The target is the pyocin activator protein PrtN from Pseudomonadota.

Target sequence: MSTPPDPTLAAALERELFARFGPLLGGDDLWGALGYPSMEAFRQALARNQLPVPVFPLPHRRGKFALVKDVAQWLAACRATATRPTPYSCLP

Starting minibinder: SNAALIFSPEEQAGLIRVVLRSIDEGREIPPAKAAEEIFEVFRQNGVISDRQFRELRRAIRRNAGLSRRAFKRLLRREAARVLAQ

The two are predicted to dock like this:
């Protein structure tokens, strides 16, 4: 199990992501922020229910979306894991 | 059912802008239908509570006869009120 994310880092990441994208990440910004090398890799992970954050469609909009709040929390958790010798919580 | 997330006033305004933009992008869809569908997705994903959704749906349906421009203006005001609760 990963180290709990630093709440200060999660809040700072949320502010930065919100400033650029608003409350939702979608499209290329989303799979890029999650660390996938391509839309195809993202779609495969989605189909296998392996995405690290909740992802949902919006009516009349193409693609999938995630809350910036959830992505920020996940990114902070990834950083906490990277500072410890524990390999598993942040696989895209 | 998911508990609703807590959003700041700036985040609430951002969520409203997402809805309004989706209405603009779904021009072939009546704006009331588009708005209700988006808020249903928000409810399903914990972005708004069941209570907030019911209040928004009521306001949307009561005003479905407005022009697209008037509906968007009303929705901005009503969503700001409901999300602030």
């Amino acid at each position: 199990m990963s180290t709990p994310p630093d709440p200060t880092l999660a809040a700072a990441l949320e502010r930065e992501l919100f400033a650029r994208f608003g409350p939702l990440l979608g499209g290329d910004d989303l799979w890029g922020a999650l660390g996938y090398p391509s839309m195809e890799a993202f779609r495969q992970a989605l189909a296998r229910n392996q995405l690290p954050v909740p992802v949902f469609p919006l009516p009349h909009r193409r693609g999938k979306f995630a809350l910036v709040k959830d992505v920020a929390q996940w990114l902070a958790a990834c950083r906490a894991t990277a500072t410890r010798p524990t390999p598993y919580s942040c696989l895209p | 059912s998911n508990a609703a997330l807590i959003f700041s006033p700036e985040e609430q305004a951002g969520l409203i802008r997402v809805v309004l933009r989706s209405i603009d992008e779904g021009r072939e869809i009546p704006p009331a239908k588009a708005a209700e569908e988006i808020f249903e997705v928000f409810r399903q994903n914990g972005v708004i509570s069941d209570r907030q959704f019911r209040e928004l749906r009521r306001a949307i349906r009561r005003n479905a006869g407005l022009s697209r421009r008037a509906f968007k203006r009303l929705l901005r005001r009503e969503a700001a009120r409901v999300l602030a609760q």

Every structure here was predicted, and every verdict on binding was inferred from those predictions rather than measured.

The first step, E10R/V47L, made the binder less likely to bind, by the model. Position 10, in helix 1, still lay against the target's F18, and loop position 47 still met the target's L67, but the binder's I6 lost its backbone hydrogen bond to the target's K69. That loss may have mattered, though neither swap could be singled out. The starting design remained the current lead.

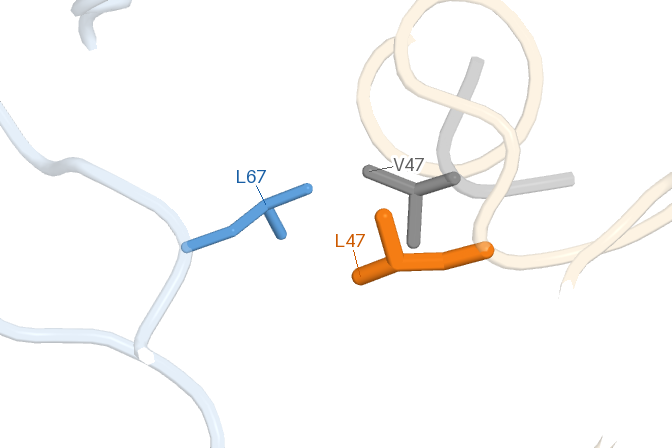
V47L beside the target's L67, with the old side chain in gray, the new one in orange and the target in blue. The close-ups each come from a single predicted structure, whose polar contacts are dashed; some don't hold up in repeat predictions, and the text doesn't count them.

E11L, in helix 1, lowered the predicted chance of binding. The glutamate had rested on the target's F18 and formed a salt bridge with its K69, despite the like charge of the target's E14 nearby. With leucine, the binder could not be placed reliably. Pairing with the lysine was probably worth more than relief from the repulsion.

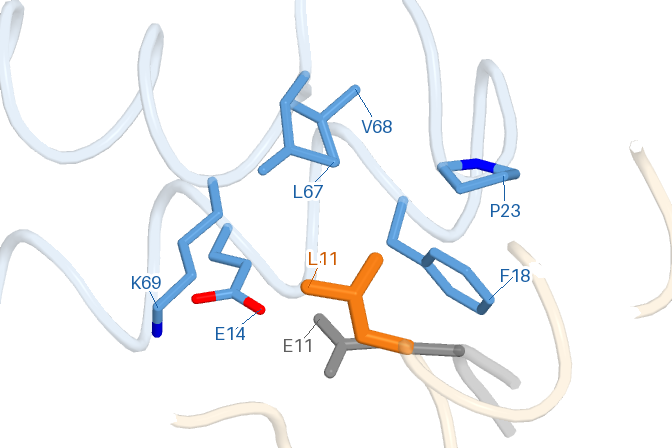
E11L with the target's E14, F18, P23, L67, V68 and K69.

With E10Y, the model judged binding less likely. Tyrosine leaned on the target's F18 just as glutamate had, so the contacts did not explain the decline. Placing one aromatic ring beside another was no guarantee of a gain.

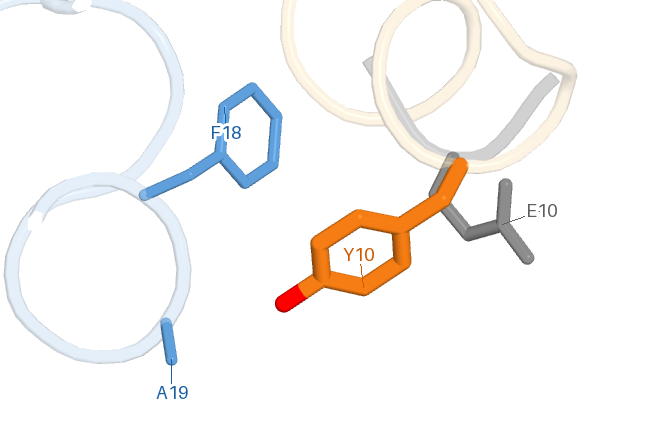
E10Y near the target's F18 and A19.

Next came G26N/V47I, which was far more likely to bind, by the model. In the loop after helix 1, asparagine settled against the target's H60, which glycine had only grazed. Isoleucine at 47 kept the target's L67 and, with its extra carbon, also reached F56. Elsewhere, the binder's F7 gained contact with L67, while its E25 lost a salt bridge to the target's R61. Fuller coverage of the hydrophobic F56 and L67 was a plausible cause, although the swaps were not tested separately. This design became the current lead.

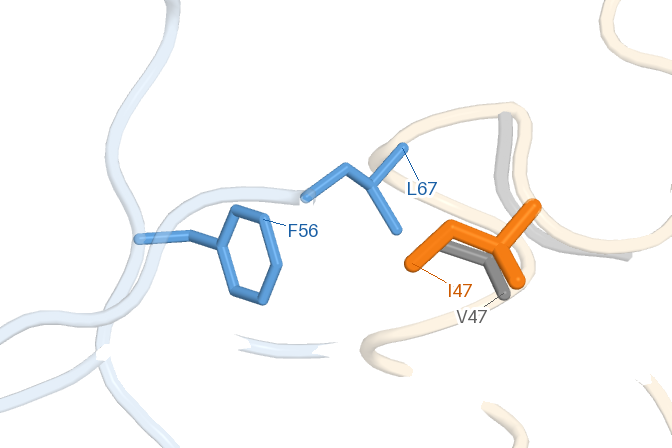
V47I with the target's F56 and L67.

N2T/L5V, in the N-terminal loop, left the design less likely to bind in the prediction. Position 2 had no consistent contact with either side chain. At position 5, leucine had touched the target's L67, whereas the shorter valine met its K69, so some useful hydrophobic cover may have been lost.

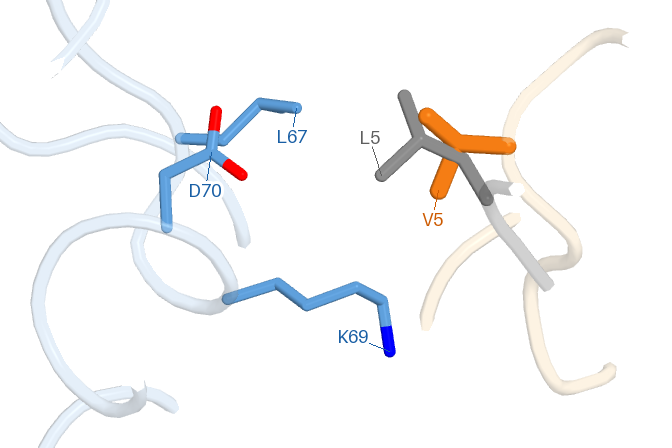
L5V alongside the target's L67, K69 and D70.

The model rated R21L, in helix 1, less likely to bind than the current lead. Arginine had sat near the like charge of the target's R61. Leucine only brushed that residue, and the binder's E25 regained its salt bridge to it. The electrostatics looked improved, which left the outcome unexplained by the contacts.

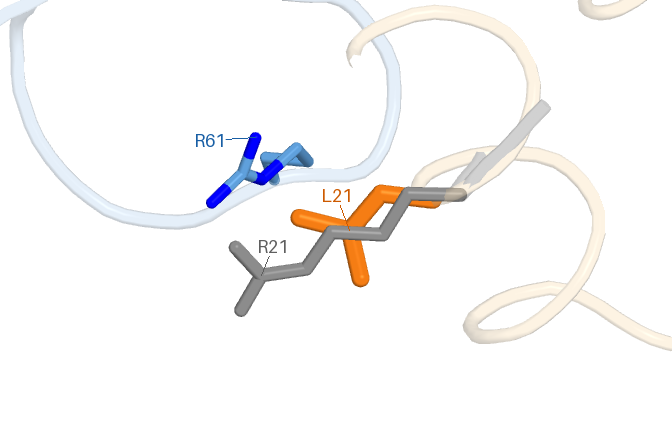
R21L next to the target's R61.

After E10M/S22W, both in helix 1, predicted binding was far less likely. Methionine kept the contact with the target's F18. Serine 22 had had no regular partner, but tryptophan spread across the target's loop from L58 to R61. The binder's V18 gained the target's P23 and its E25 paired with R61, yet its E11, N26 and I38 lost their packing against the target's F18, H60 and P59, respectively. The bulky ring may have made room for itself at the expense of the existing fit, though E10M could have contributed.

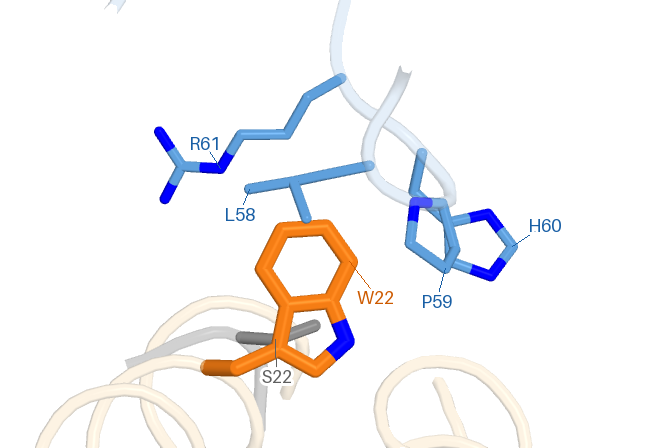
S22W with the target's L58, P59, H60 and R61.

I29Q/N45L reduced the modelled likelihood of binding. At loop position 29, glutamine preserved the contact with the target's H60 and added a hydrogen bond to it. In helix 2, leucine replaced asparagine against the target's F56. The salt bridge from the binder's E25 to R61 returned, but the binder's V41 came away from F56. The polar gains perhaps failed to repay that lost packing.

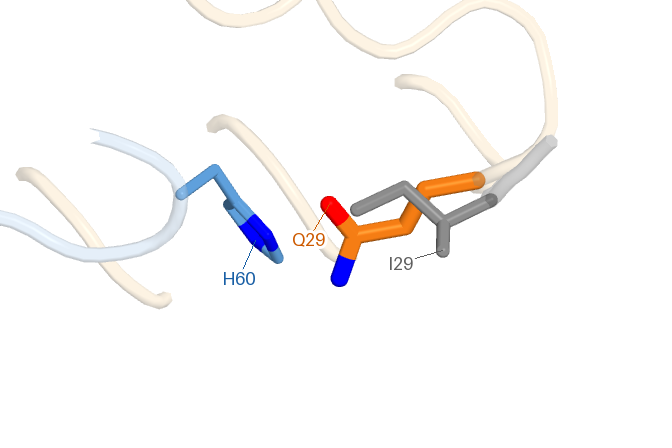
I29Q beside the target's H60.

The step I29K/I47K gave a design much less likely to bind, by the model. The isoleucines had covered the target's H60 and its F56 and L67, respectively, and with lysines no dependable arrangement of the complex emerged. Burying a charge against hydrophobic residues is costly, which made position 47 a natural suspect without clearing position 29.

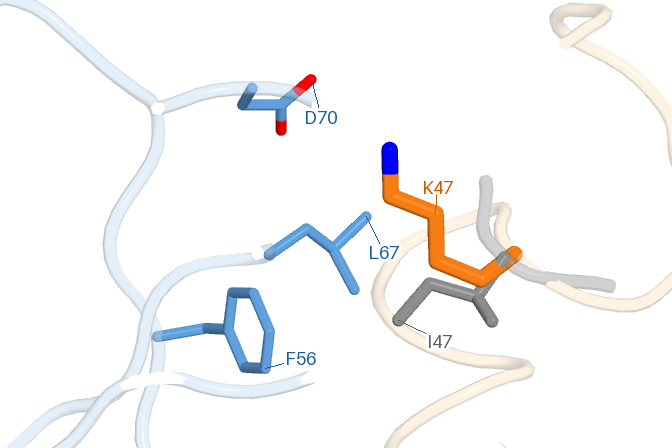
I47K with the target's F56, L67 and D70.

A34M, in helix 2, made binding more likely in the model's view. Alanine had made no lasting contact, whereas the long, flexible methionine reached the target's H60. The binder's N26 eased away from that histidine, and its S22 gained a hydrogen bond to the target's R61. As a lone swap, A34M earned the credit, probably by filling space beside H60. It was carried forward with G26N/V47I in the current lead.

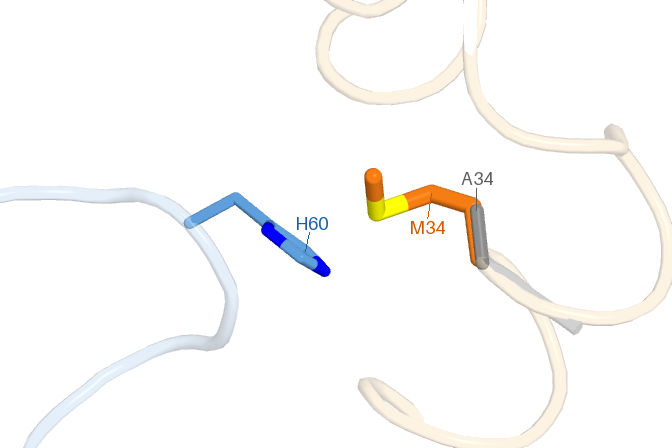
A34M next to the target's H60.

For I38F/F42L, both in helix 2, the prediction was a lower chance of binding. Position 38 shifted from the target's P59 to its L58, while position 42 traded a glancing contact with L58 for one with F56. The binder's F7 also lost the target's L67. Both positions stayed hydrophobic, so shape seemed to matter as well as chemical class.

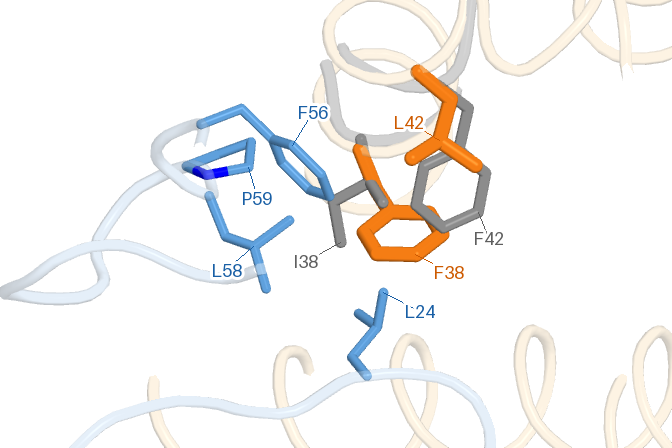
I38F/F42L among the target's L24, F56, L58 and P59.

At the same positions, I38Q/F42R was far less likely to bind, by the model. The old side chains had lain against the target's P59 and at the edge of its L58, and the variant found no trustworthy placement. A polar and a charged residue may have suited this nonpolar surface poorly, or disturbed the binder's own packing.

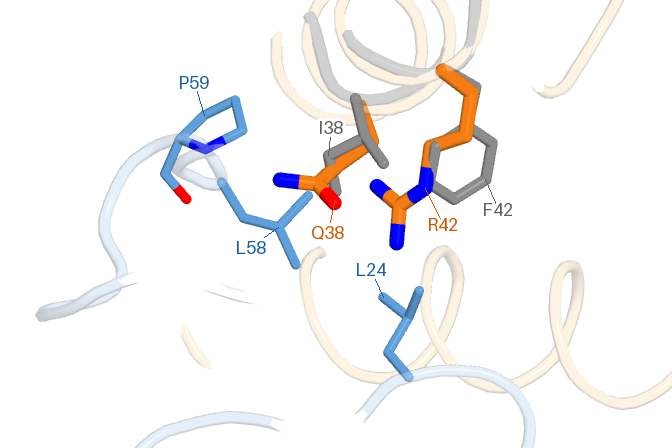
I38Q/F42R, laid onto the earlier design's pose, with the target's L24, L58 and P59.

N26G/I38Q left the predicted likelihood of binding about the same. Glycine gave up a faint contact with the target's H60. Glutamine stayed against the target's P59 and hydrogen-bonded to its backbone, while the binder's F42 settled onto the target's L58. Glutamine could therefore be tolerated at 38, suggesting that F42R, alone or in combination, had driven the previous decline. Neither swap was kept.

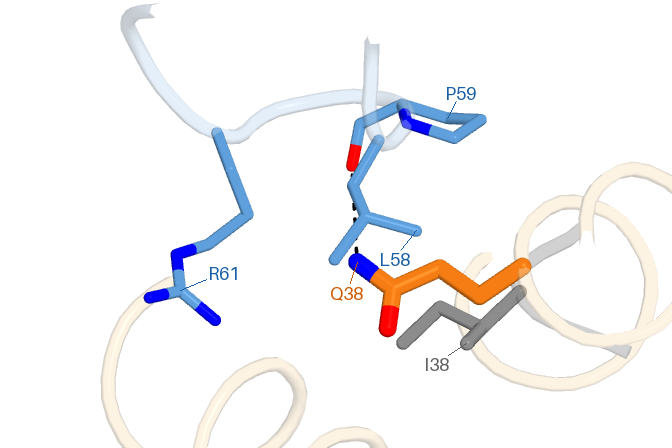
I38Q near the target's L58, P59 and R61.

With I6G/N45R, the modelled chance of binding fell sharply. In the N-terminal loop, I6 had made a backbone hydrogen bond to the target's K69, which glycine merely skimmed. Arginine at 45 still lay on the target's F56, but the binder's I47 lost that ring, while its V18 gained the target's P23. Glycine may have loosened the loop, since even a backbone bond can depend on the side chain, but the new charge beside F56 was also a possible cause.

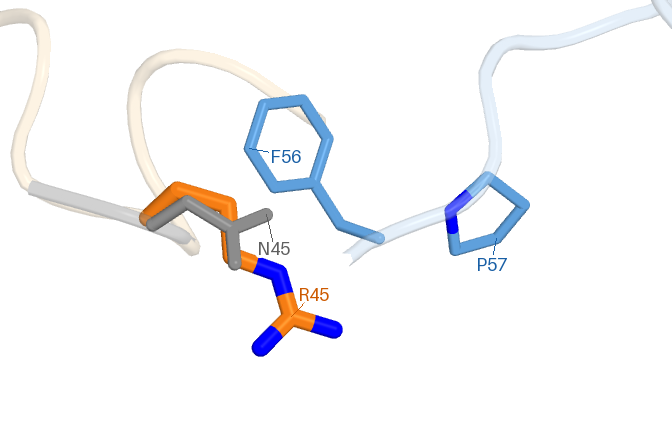
N45R with the target's F56 and P57.

The model found E11R/E37V much less likely to bind. E11 had paired with the target's K69, and E37, in helix 2, had rested on the target's P59 while hydrogen-bonding to H60. Without these glutamates, the binder's position became uncertain. Arginine would be expected to repel K69 and a valine side chain cannot hydrogen-bond, so either swap could have done harm.

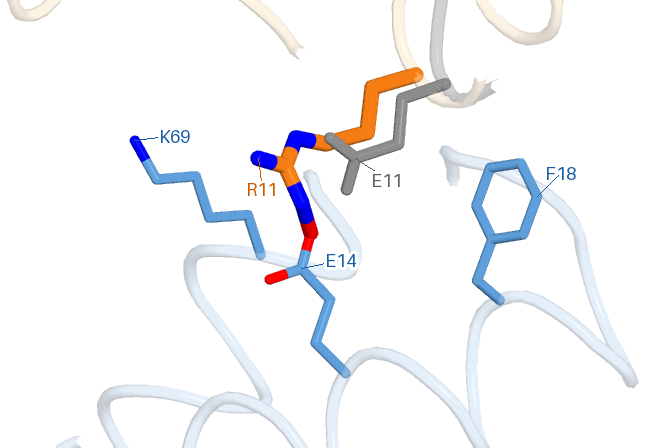
E11R beside the target's E14, F18 and K69.

V18W, in helix 1, made predicted binding far less likely. Valine had sat against the target's L24, and tryptophan extended to its L58, R61 and F65 as well. The binder's V41 gained L58, but its S22 lost the hydrogen bond to R61. The ring was probably too large for this site, even though it touched more of the target.

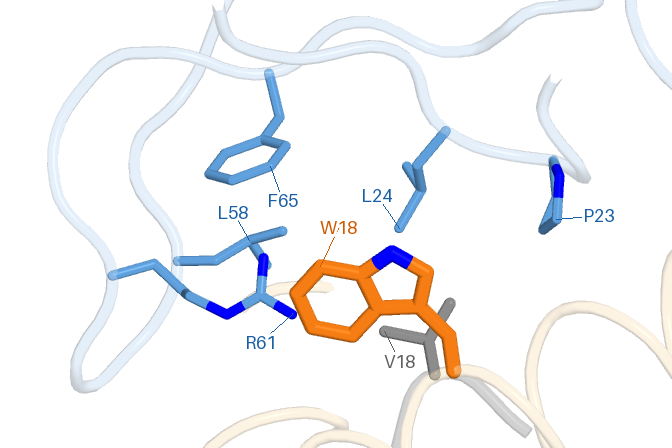
V18W among the target's P23, L24, L58, R61 and F65.

R17V/V18L, in the same helix, was less likely to bind, by the model. Position 17 lost a marginal contact with the target's F18, while leucine at 18 stayed on the target's L24. These small differences gave no clear explanation, although the outcome was consistent with a preference for compact valine at 18.

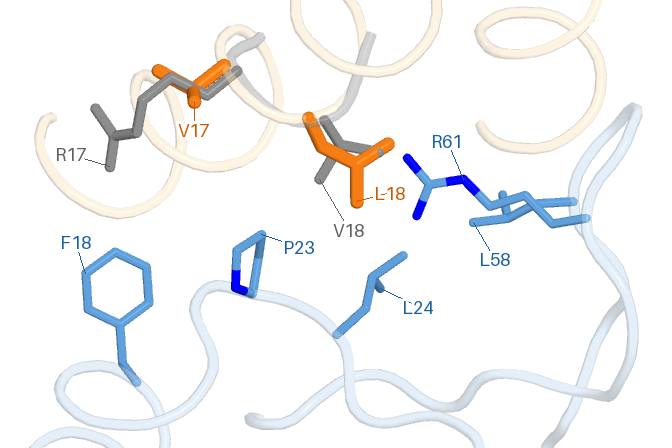
R17V/V18L with the target's F18, P23, L24, L58 and R61.

G14A, also in helix 1, left the modelled odds of binding essentially unchanged. Glycine had scarcely reached the target's P23, whereas alanine's methyl group met both its P23 and F18. Meanwhile, the binder's I47 lost the target's F56. There appeared to be room for a methyl group but no net benefit, and the current lead kept its glycine.

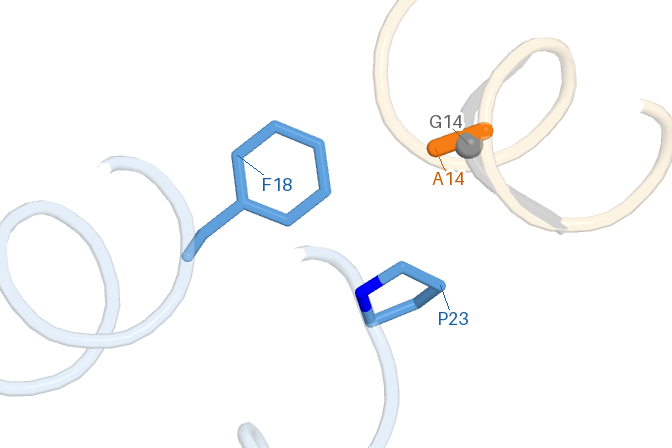
G14A near the target's F18 and P23.

L15F/I38M produced a design more likely to bind, by the model. In helix 1, leucine 15 had touched only the target's P23, while phenylalanine spanned P23, L24 and L67. Methionine at 38 maintained the contact with the target's P59. The binder's V18 gained P23, and its I47 lost the target's F56. The ring's broader hydrophobic coverage was a plausible reason, though its effect was not separated from that of I38M. Both swaps were kept.

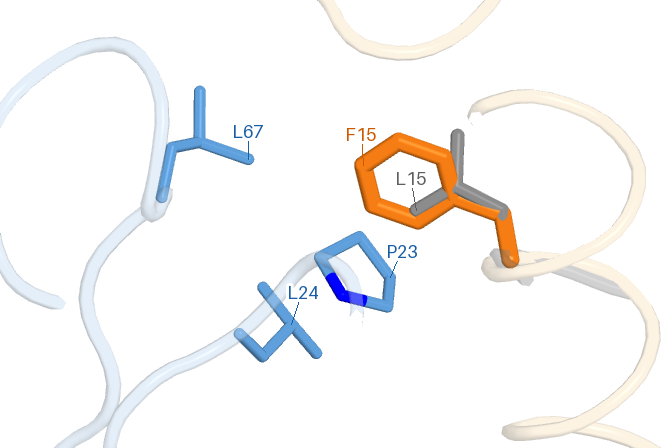
L15F with the target's P23, L24 and L67.

The best design overall carried L15F/G26N/A34M/I38M/V47I. By the model, it was far more likely to bind than the starting design, and its interface was predicted with confidence.

Final sequence: SNAALIFSPEEQAGFIRVVLRSIDENREIPPAKMAEEMFEVFRQNGIISDRQFRELRRAIRRNAGLSRRAFKRLLRREAARVLAQ

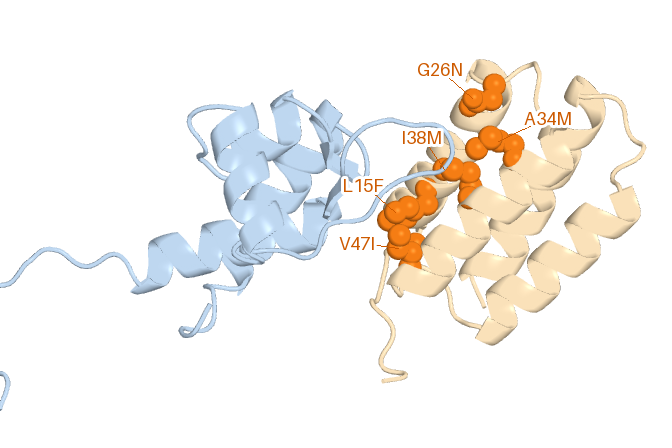
The whole final complex, with the target in pale blue, the binder in pale orange and the side chains that differ from the start as orange spheres.

Taken together, the predictions favored well-fitted hydrophobic side chains over the target's P23, L24, F56 and L67. The binder supplied aromatic rings at 7 and 15, leucine at 5, compact valines at 18 and 41, and isoleucine at 47, with N45 also resting on F56. Against the target's P59 and H60, the favored design used I29 and flexible methionines at 34 and 38, although glutamine was tolerated at 38 in one pairing.

Around that surface, the predictions favored keeping the binder's E11 salt bridge and I6 backbone hydrogen bond to the target's K69, its E10 beside the target's F18, and its E37 hydrogen bond to H60. A salt bridge to the target's R61 appeared dispensable. They disfavored replacing E11 or putting tryptophan at binder position 18. On the weaker evidence of paired swaps, they also disfavored tryptophan at 22, glycine at 6 and positive charges at 42, 45 or 47. What the predictions rewarded on PrtN was added packing that left the polar links to K69 and H60 intact.